Student: How does a minibinder grip a site that mixes exposed strand backbone, greasy side chains and charges of both signs? The target is a DUF1902 domain-containing protein from an unclassified Streptomyces.

Target sequence: MSDRTAVEYHWIITLTGTLGPERTQVTVGDRGTVTHIPANTTRAQICDELVASIKDAVLARTGMLLEEPNIVCFQLEPNQL

Starting binder: MTEAEAFRLLASFIDKLPKDKVPAVNLTIFPPPTEKEKEEAERKKNGPKRDGFYSTFTIPINELPQEEIYRQVKSVVKMIMNILAQ

Computed backbone of the complex, before any changes:
């Protein structure tokens, strides 16, 4: 198979952390897809990208930055069975 | 409903919970993407696509002094009101 073939992955991430000045405990979850070329990418790089993207969504929707995020679930699999 | 009214309702409910049987209260919200997020996703053809976002706020009522419980209730209510206002 070519080194340049892109693969669509399905992912699930659950994070814990805190929001706001009272350090409210929060759990944030999301799922979706992402496309990468496996020869150029590691699971760790995809995880970091997705965590950053979820933090951006938390900021956009709540107005507050998710602090001290901790990964409690991370799944990343090719979307095609 | 105002933020103050929402605080009083949630705080009153929590005050009635038996703390020896209920260690925490969780509130889960499934906010949809904002219009700006949708526009950004359309521009980023290769970015992650999402369809399951949720946020759960936790108030550990058995571990916190009453004043701290009320501060957490106020914070959670404010955050929920902000989400709803988008």
């Amino acid at each position: 198979m070519s080194d340049r073939t892109a693969v669509e992955y399905h992912w699930i991430i659950t994070l814990t952390g805190t929001l706001g000045p009272e350090r409210t405990q929060v759990t944030v979850g999301d799922r979706g897809t992402v496309t990468h070329i496996p020869a150029n990418t590691t699971r760790a790089q995809i995880c970091d990208e997705l965590v950053a993207s979820i933090k951006d969504a938390v900021l956009a929707r709540t107005g507050m930055l998710l602090e001290e995020p901790n990964i409690v679930c991370f799944q990343l699999e090719p979307n095609q069975l | 409903m105002t933020e103050a009214e929402a605080f009083r309702l949630l705080a009153s409910f929590i005050d009635k919970l038996p703390k020896d049987k209920v260690p925490a209260v969780n509130l889960t919200i499934f906010p949809p993407p904002t219009e700006k997020e949708k526009e950004e996703a359309e521009r980023k053809k290769n970015g992650p696509k999402r369809d399951g976002f949720y946020s759960t706020f936790t108030i550990p009522i058995n571990e916190l002094p009453q004043e701290e419980i009320y501060r957490q209730v106020k914070s959670v209510v404010k955050m929920i009101m902000n989400i709803l206002a988008q």

Tutor: It has to replace the hydrogen bonds that water provides, cover nonpolar surface and accommodate the charges. All structures and binding outcomes here are computational estimates, and none has been measured. Each step alters the binder and is compared with the reference, the best design so far.

Student: What does F53M/K78S/N82R do?

Tutor: It ranks better and becomes the reference. In the binder's loop, M53 still lies against target V28, D30 and A57, but gives up the phenylalanine's contacts with V58 and R61 and a backbone hydrogen bond to D30. In helix 3, R82 gains a hydrogen bond to the backbone of target T62, while position 78 has no steady contact either way. The credit cannot be divided among them.

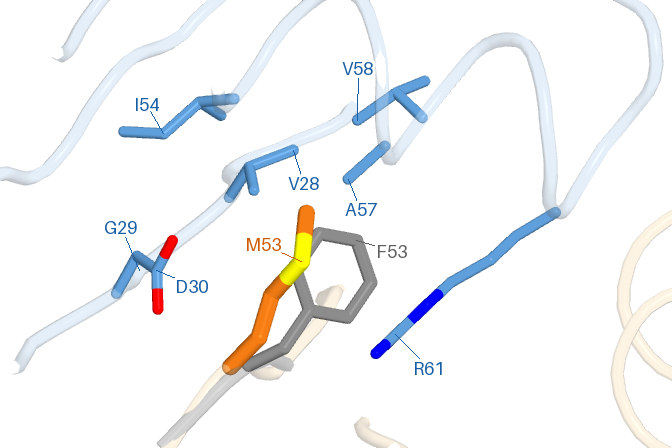
F53M beside target V28, D30, A57, V58 and R61, with the old side chain gray, the new one orange and target residues blue. Only one of the repeated predictions is pictured each time, with dashes for its possible hydrogen bonds; some don't hold up in repeat predictions, and the text doesn't count them.

Student: And F7Y, in helix 1?

Tutor: The ranking is about the same, so the reference stays. Neither ring touches the target steadily, which probably leaves the added hydroxyl nothing to contribute.

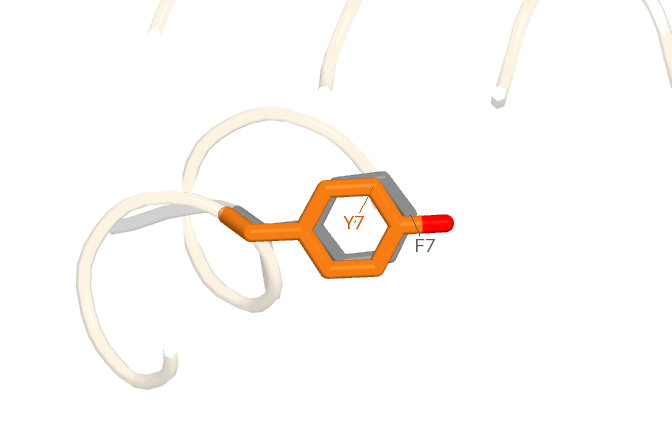
F7Y, with no target residue close enough to draw.

Student: What about P48A/M53F/Q86R?

Tutor: That ranks far worse. Binder P48 rests on target W11, V34, E49 and L50, whereas alanine only grazes T33. At the binder's C-terminus, R86 puts a positive charge near target R61, and F53 recovers contacts with target V58 and R61. Lost packing and repulsion are both plausible causes.

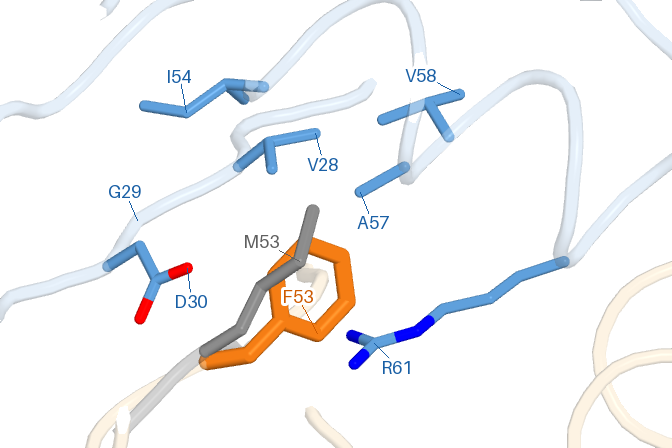
M53F among target V28, D30, A57, V58 and R61.

Student: How does E37Y, in helix 2, fare?

Tutor: Far worse than the reference. Binder E37 forms a salt bridge with target R61, and tyrosine makes no steady contact. Binder Q86 gains hydrogen bonds to the target backbone, but these apparently cannot replace the charge pair.

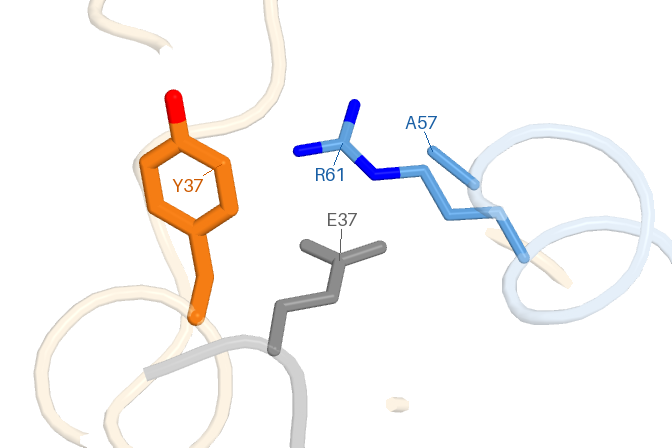
E37Y near target A57 and R61.

Student: What happens with S55N, in strand 2?

Tutor: It ranks about level and is not kept. Serine only brushes target V26, T27 and V28, and asparagine does likewise, also grazing T62. Neither small polar side chain seems to engage this surface.

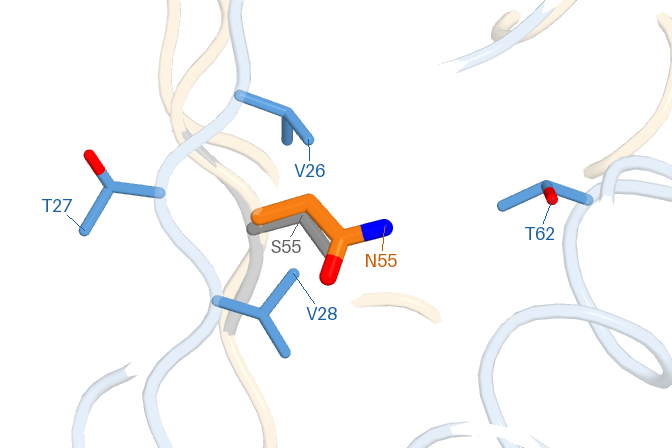
S55N facing target V26, T27, V28 and T62.

Student: And R50F, in the loop?

Tutor: This one ranks worse. Binder R50 makes a salt bridge with target D30 and a hydrogen bond to target S53. Phenylalanine touches both, along with W11, but can form neither bond, suggesting that polar pairing matters more here than an aromatic surface.

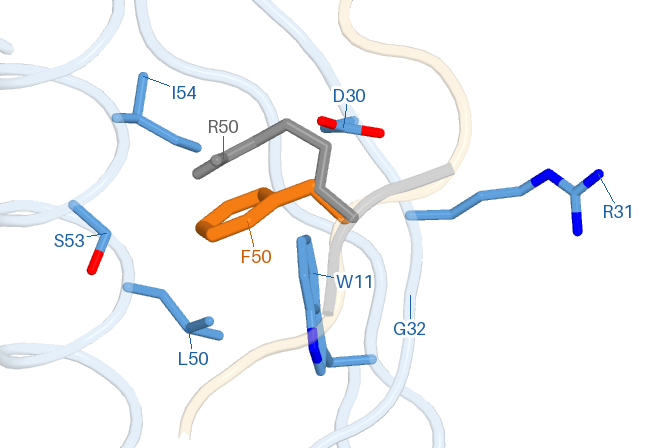
R50F beside target W11, D30 and S53.

Student: What comes of P33Q/G52Y/R71H?

Tutor: The ranking hardly moves, and the reference stands. Binder position 33 barely reaches target R61 either way. Y52 adds packing and a backbone hydrogen bond with target R31, while H71, in helix 3, touches target E22 without the former salt bridge. Gain and loss may cancel, or both may be minor.

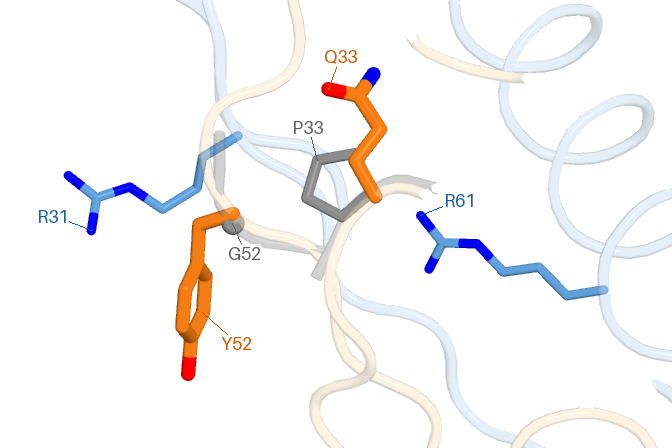
G52Y and P33Q with target R31 and R61.

Student: How about E37L/R71V/S75T?

Tutor: Together they rank far worse. L37 loses the salt bridge to target R61, V71 loses the one to target E22, and T75, in helix 3, loses serine's hydrogen bond to target T24. E37Y makes position 37 a suspect, though this step cannot isolate it.

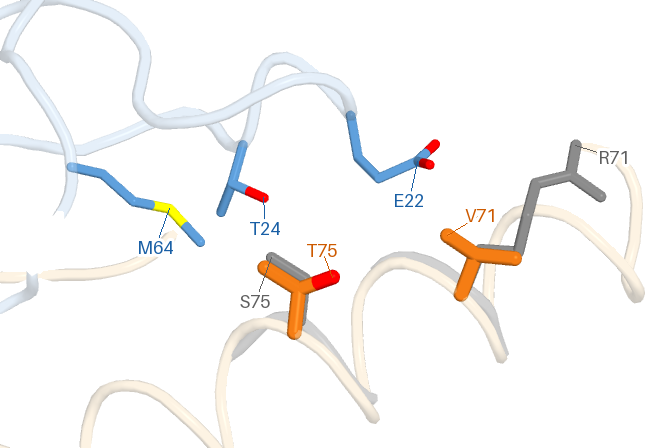
S75T and R71V near target E22, T24 and M64.

Student: What does E37Q/T58N/Q86D give?

Tutor: A design that ranks far worse. Q37 still hydrogen-bonds to target R61, but carries no charge. N58 keeps the strand's backbone bond to target Q25, and D86 loses glutamine's contact with R61. A neutral partner seems a poor stand-in for glutamate, although the other substitutions may contribute.

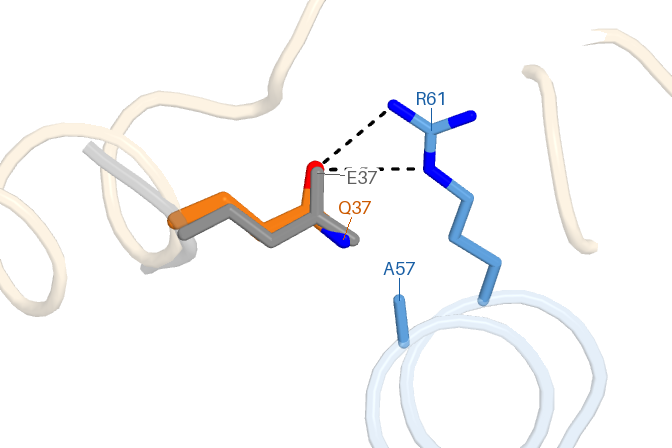
E37Q beside target A57 and R61.

Student: And K49W, in the loop?

Tutor: It ranks worse. Binder K49 pairs its backbone with that of target T33, while W49 has no steady contact. The loop may sit differently with tryptophan.

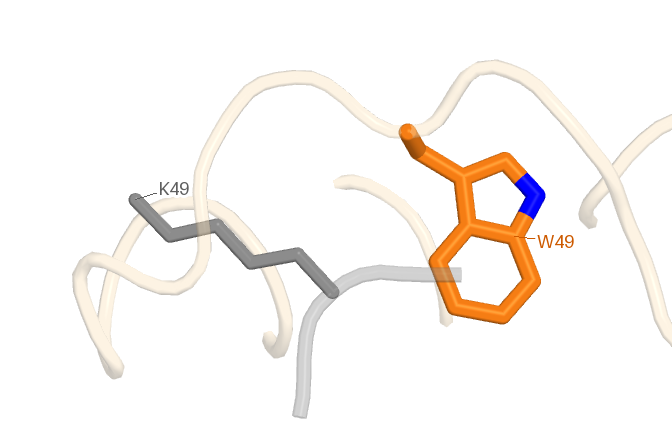
K49W, with the old binder laid onto the new pose and no target residue close enough to draw.

Student: What about K49V?

Tutor: Valine also ranks worse, yet it keeps the backbone bond to target T33. Losing that bond therefore cannot explain both results, and the contacts leave lysine's advantage unexplained.

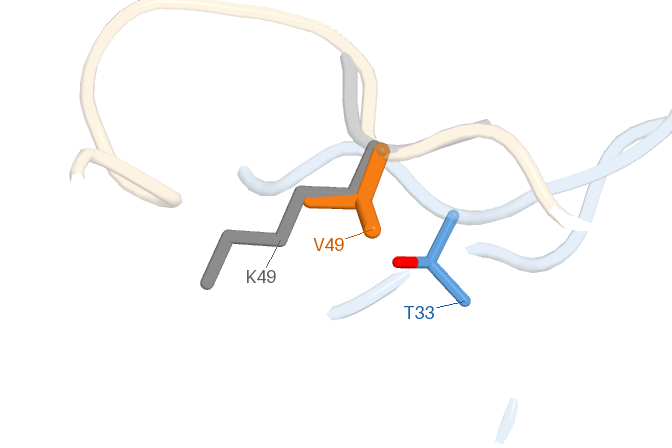
K49V next to target T33.

Student: How does M53F/F57W/Q86V do?

Tutor: It ranks far worse, despite added contacts. F53 again reaches target V58 and R61, and W57, in strand 2, touches target T24 as well as V26. Meanwhile V86 and binder I83 lose touch with R61. Both returns to F53 fare badly, but both also replace Q86, so the cause stays open.

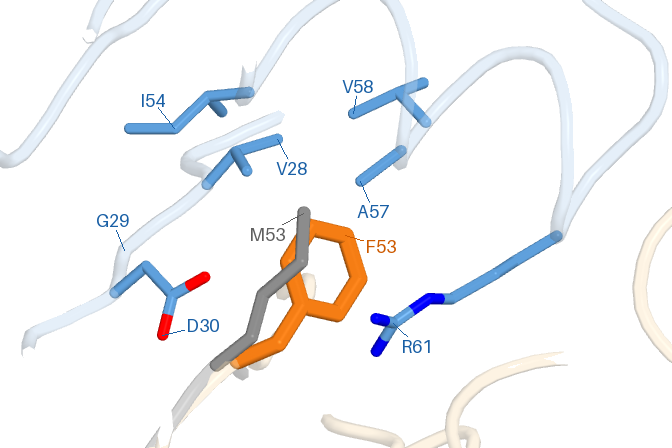
M53F with target V28, D30, A57, V58 and R61.

Student: What is the effect of R71E?

Tutor: The design ranks worse. The salt bridge with target E22 gives way to neighboring negative charges. Since histidine is tolerated in an earlier combination, repulsion may matter more than the missing bridge.

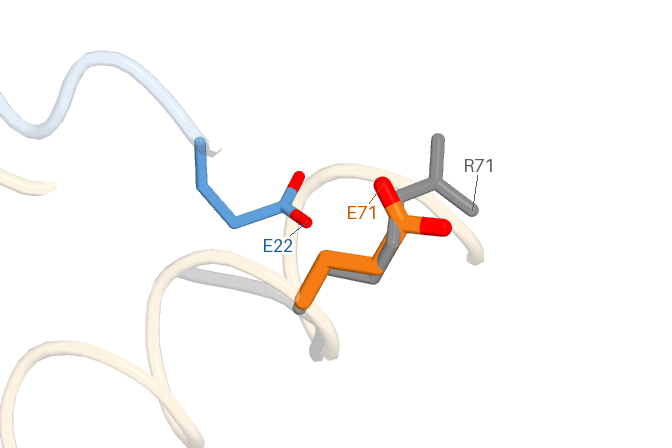
R71E opposite target E22.

Student: And F57A?

Tutor: Alanine ranks worse. Binder F57 packs against target V26, which a methyl group scarcely reaches. Binder M53 and M79 also lose contact with target V28 and T24, respectively, so the ring may support the packing around it.

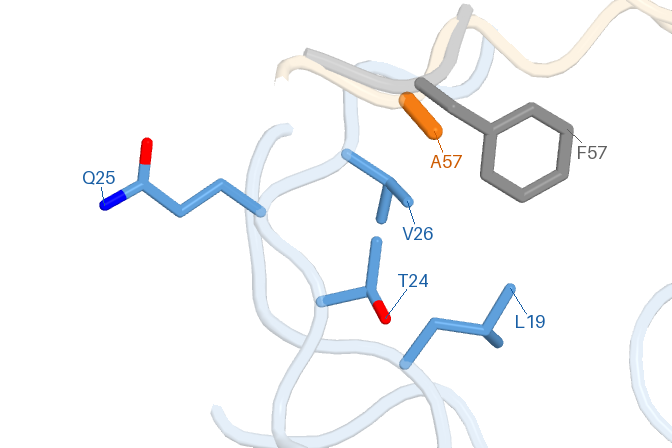
F57A near target L19, T24, Q25 and V26.

Student: Where does E37H come out?

Tutor: It ranks far worse. Histidine lies against target R61 but forms no salt bridge. As a lone substitution, it strengthens the inference that this spot needs a negative charge, and that touching the arginine is not enough.

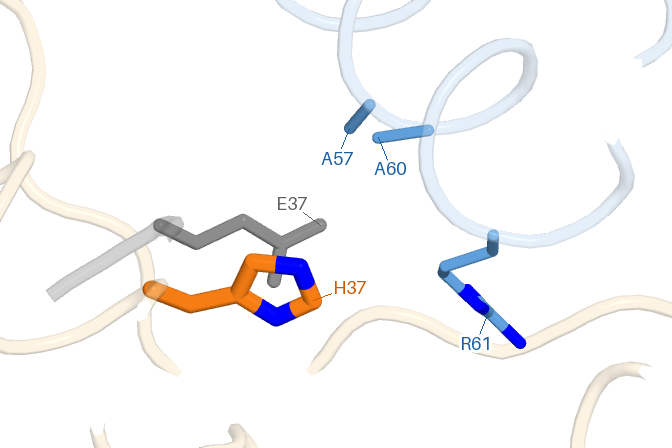
E37H by target A57, A60 and R61.

Student: What about P31W/G52I/T56K?

Tutor: The combination ranks worse. W31, in a binder loop, gains packing on target A57, V58 and R61. I52 adds packing and a backbone bond with target R31, and K56 keeps the strand's bond to target T27 while leaning on that residue. These gains do not explain the decline.

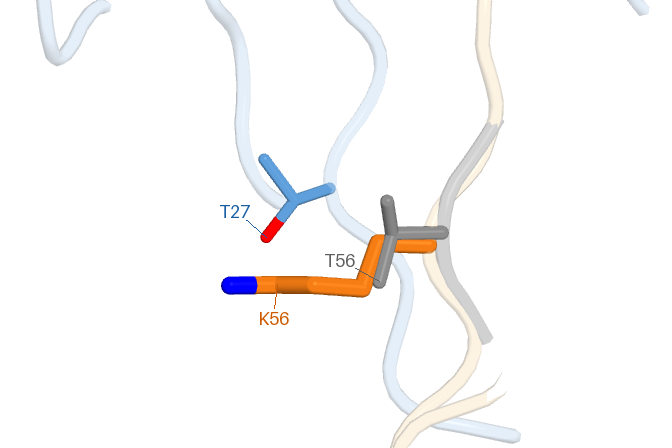
T56K alongside target T27.

Student: And S55F?

Tutor: It ranks better and becomes the new reference. Where serine hardly meets the target, phenylalanine packs against its V28, V58, R61 and T62. The ring probably buries nonpolar surface between the target's strand and helix, which serine and asparagine are too small and polar to cover.

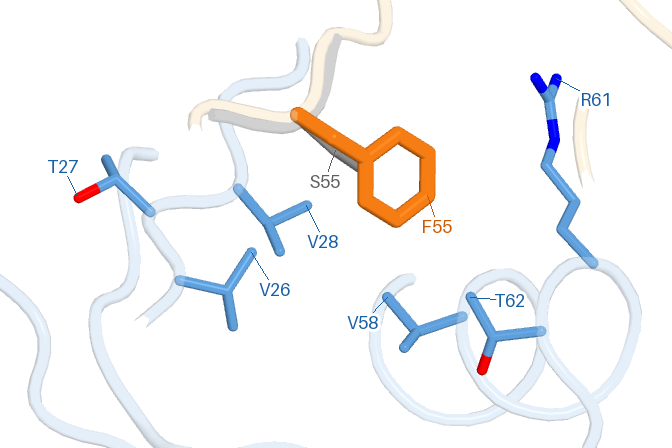
S55F among target V28, V58, R61 and T62.

Student: What does F55W/T56G/R71H do?

Tutor: Against the new reference, it ranks worse. W55 touches the same target residues as phenylalanine, G56 keeps the backbone bond to target T27, and H71 gives up the salt bridge to target E22. Glycine may loosen the strand, or tryptophan may fit less well, but neither is isolated.

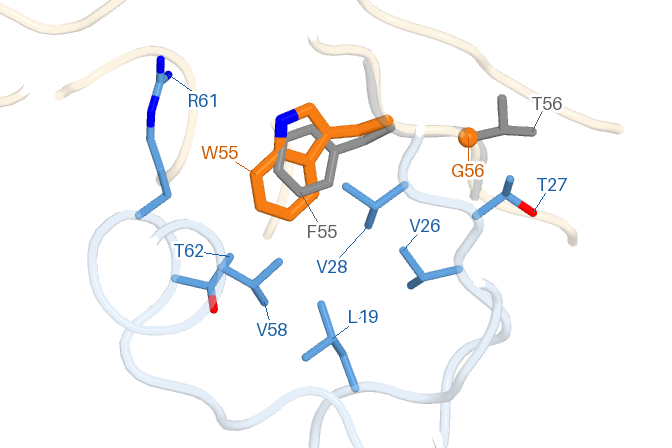
F55W and T56G with target V26, T27, V28, V58, R61 and T62.

Student: And E37D/R50F/D51G?

Tutor: That ranks worse, so the reference holds. D37 preserves the salt bridge to target R61. F50 again loses the polar bonds to target D30 and S53, and G51 keeps its backbone bond to target R31 but loses its salt bridge there. Those losses could account for the result, leaving aspartate's suitability unsettled.

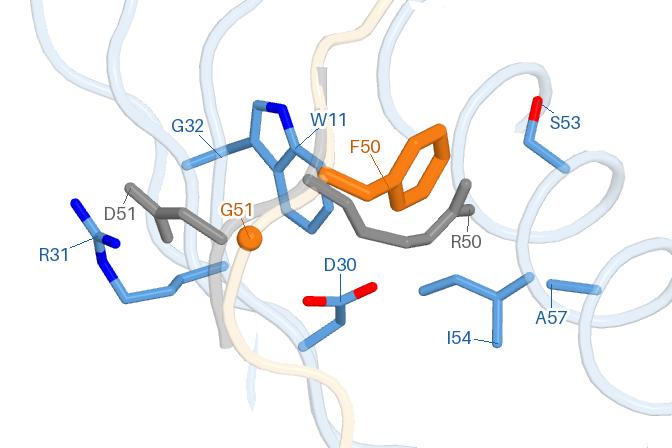
R50F and D51G near target W11, D30, R31 and S53.

Student: Which design is best overall?

Tutor: The one carrying F53M/S55F/K78S/N82R. It ranks far better than the start, and its interface is predicted with confidence.

Final binder: MTEAEAFRLLASFIDKLPKDKVPAVNLTIFPPPTEKEKEEAERKKNGPKRDGMYFTFTIPINELPQEEIYRQVKSVVSMIMRILAQ

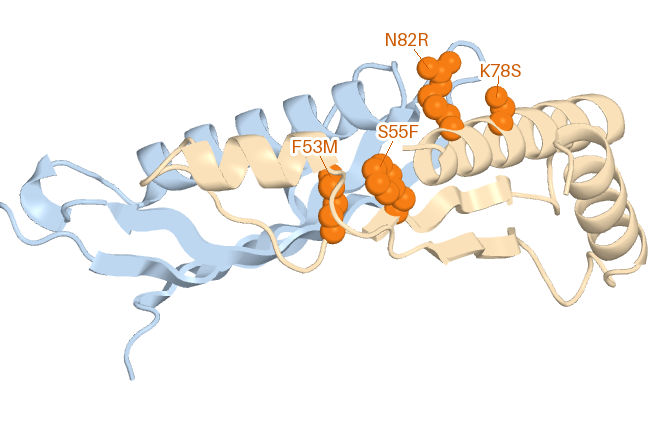
The final complex, with the target pale blue, the binder pale orange and side chains that differ from the start as orange spheres.

Student: So what does this target want from a binder?

Tutor: The predictions favor an extended segment whose backbone pairs with the target's strand: binder positions 49, 51, 54, 56 and 58 meet target T33, R31, G29, T27 and Q25. They favor phenylalanine at binder 55, between that strand and the target's helix, and at 57, over target V26.

Around this core, the clearest preference is a negative charge at binder 37 for target R61, followed by arginine at 50 for target D30 and S53. Lysine is preferred at 49 for unclear reasons. P48, D51, M53, R82 and Q86 also contact the target in the best design, though none is tested alone.

The predictions argue against neutralizing position 37, placing an acid opposite target E22 or trimming F57 to alanine. Extra bulk is no general remedy, since several designs gain contacts and still rank worse.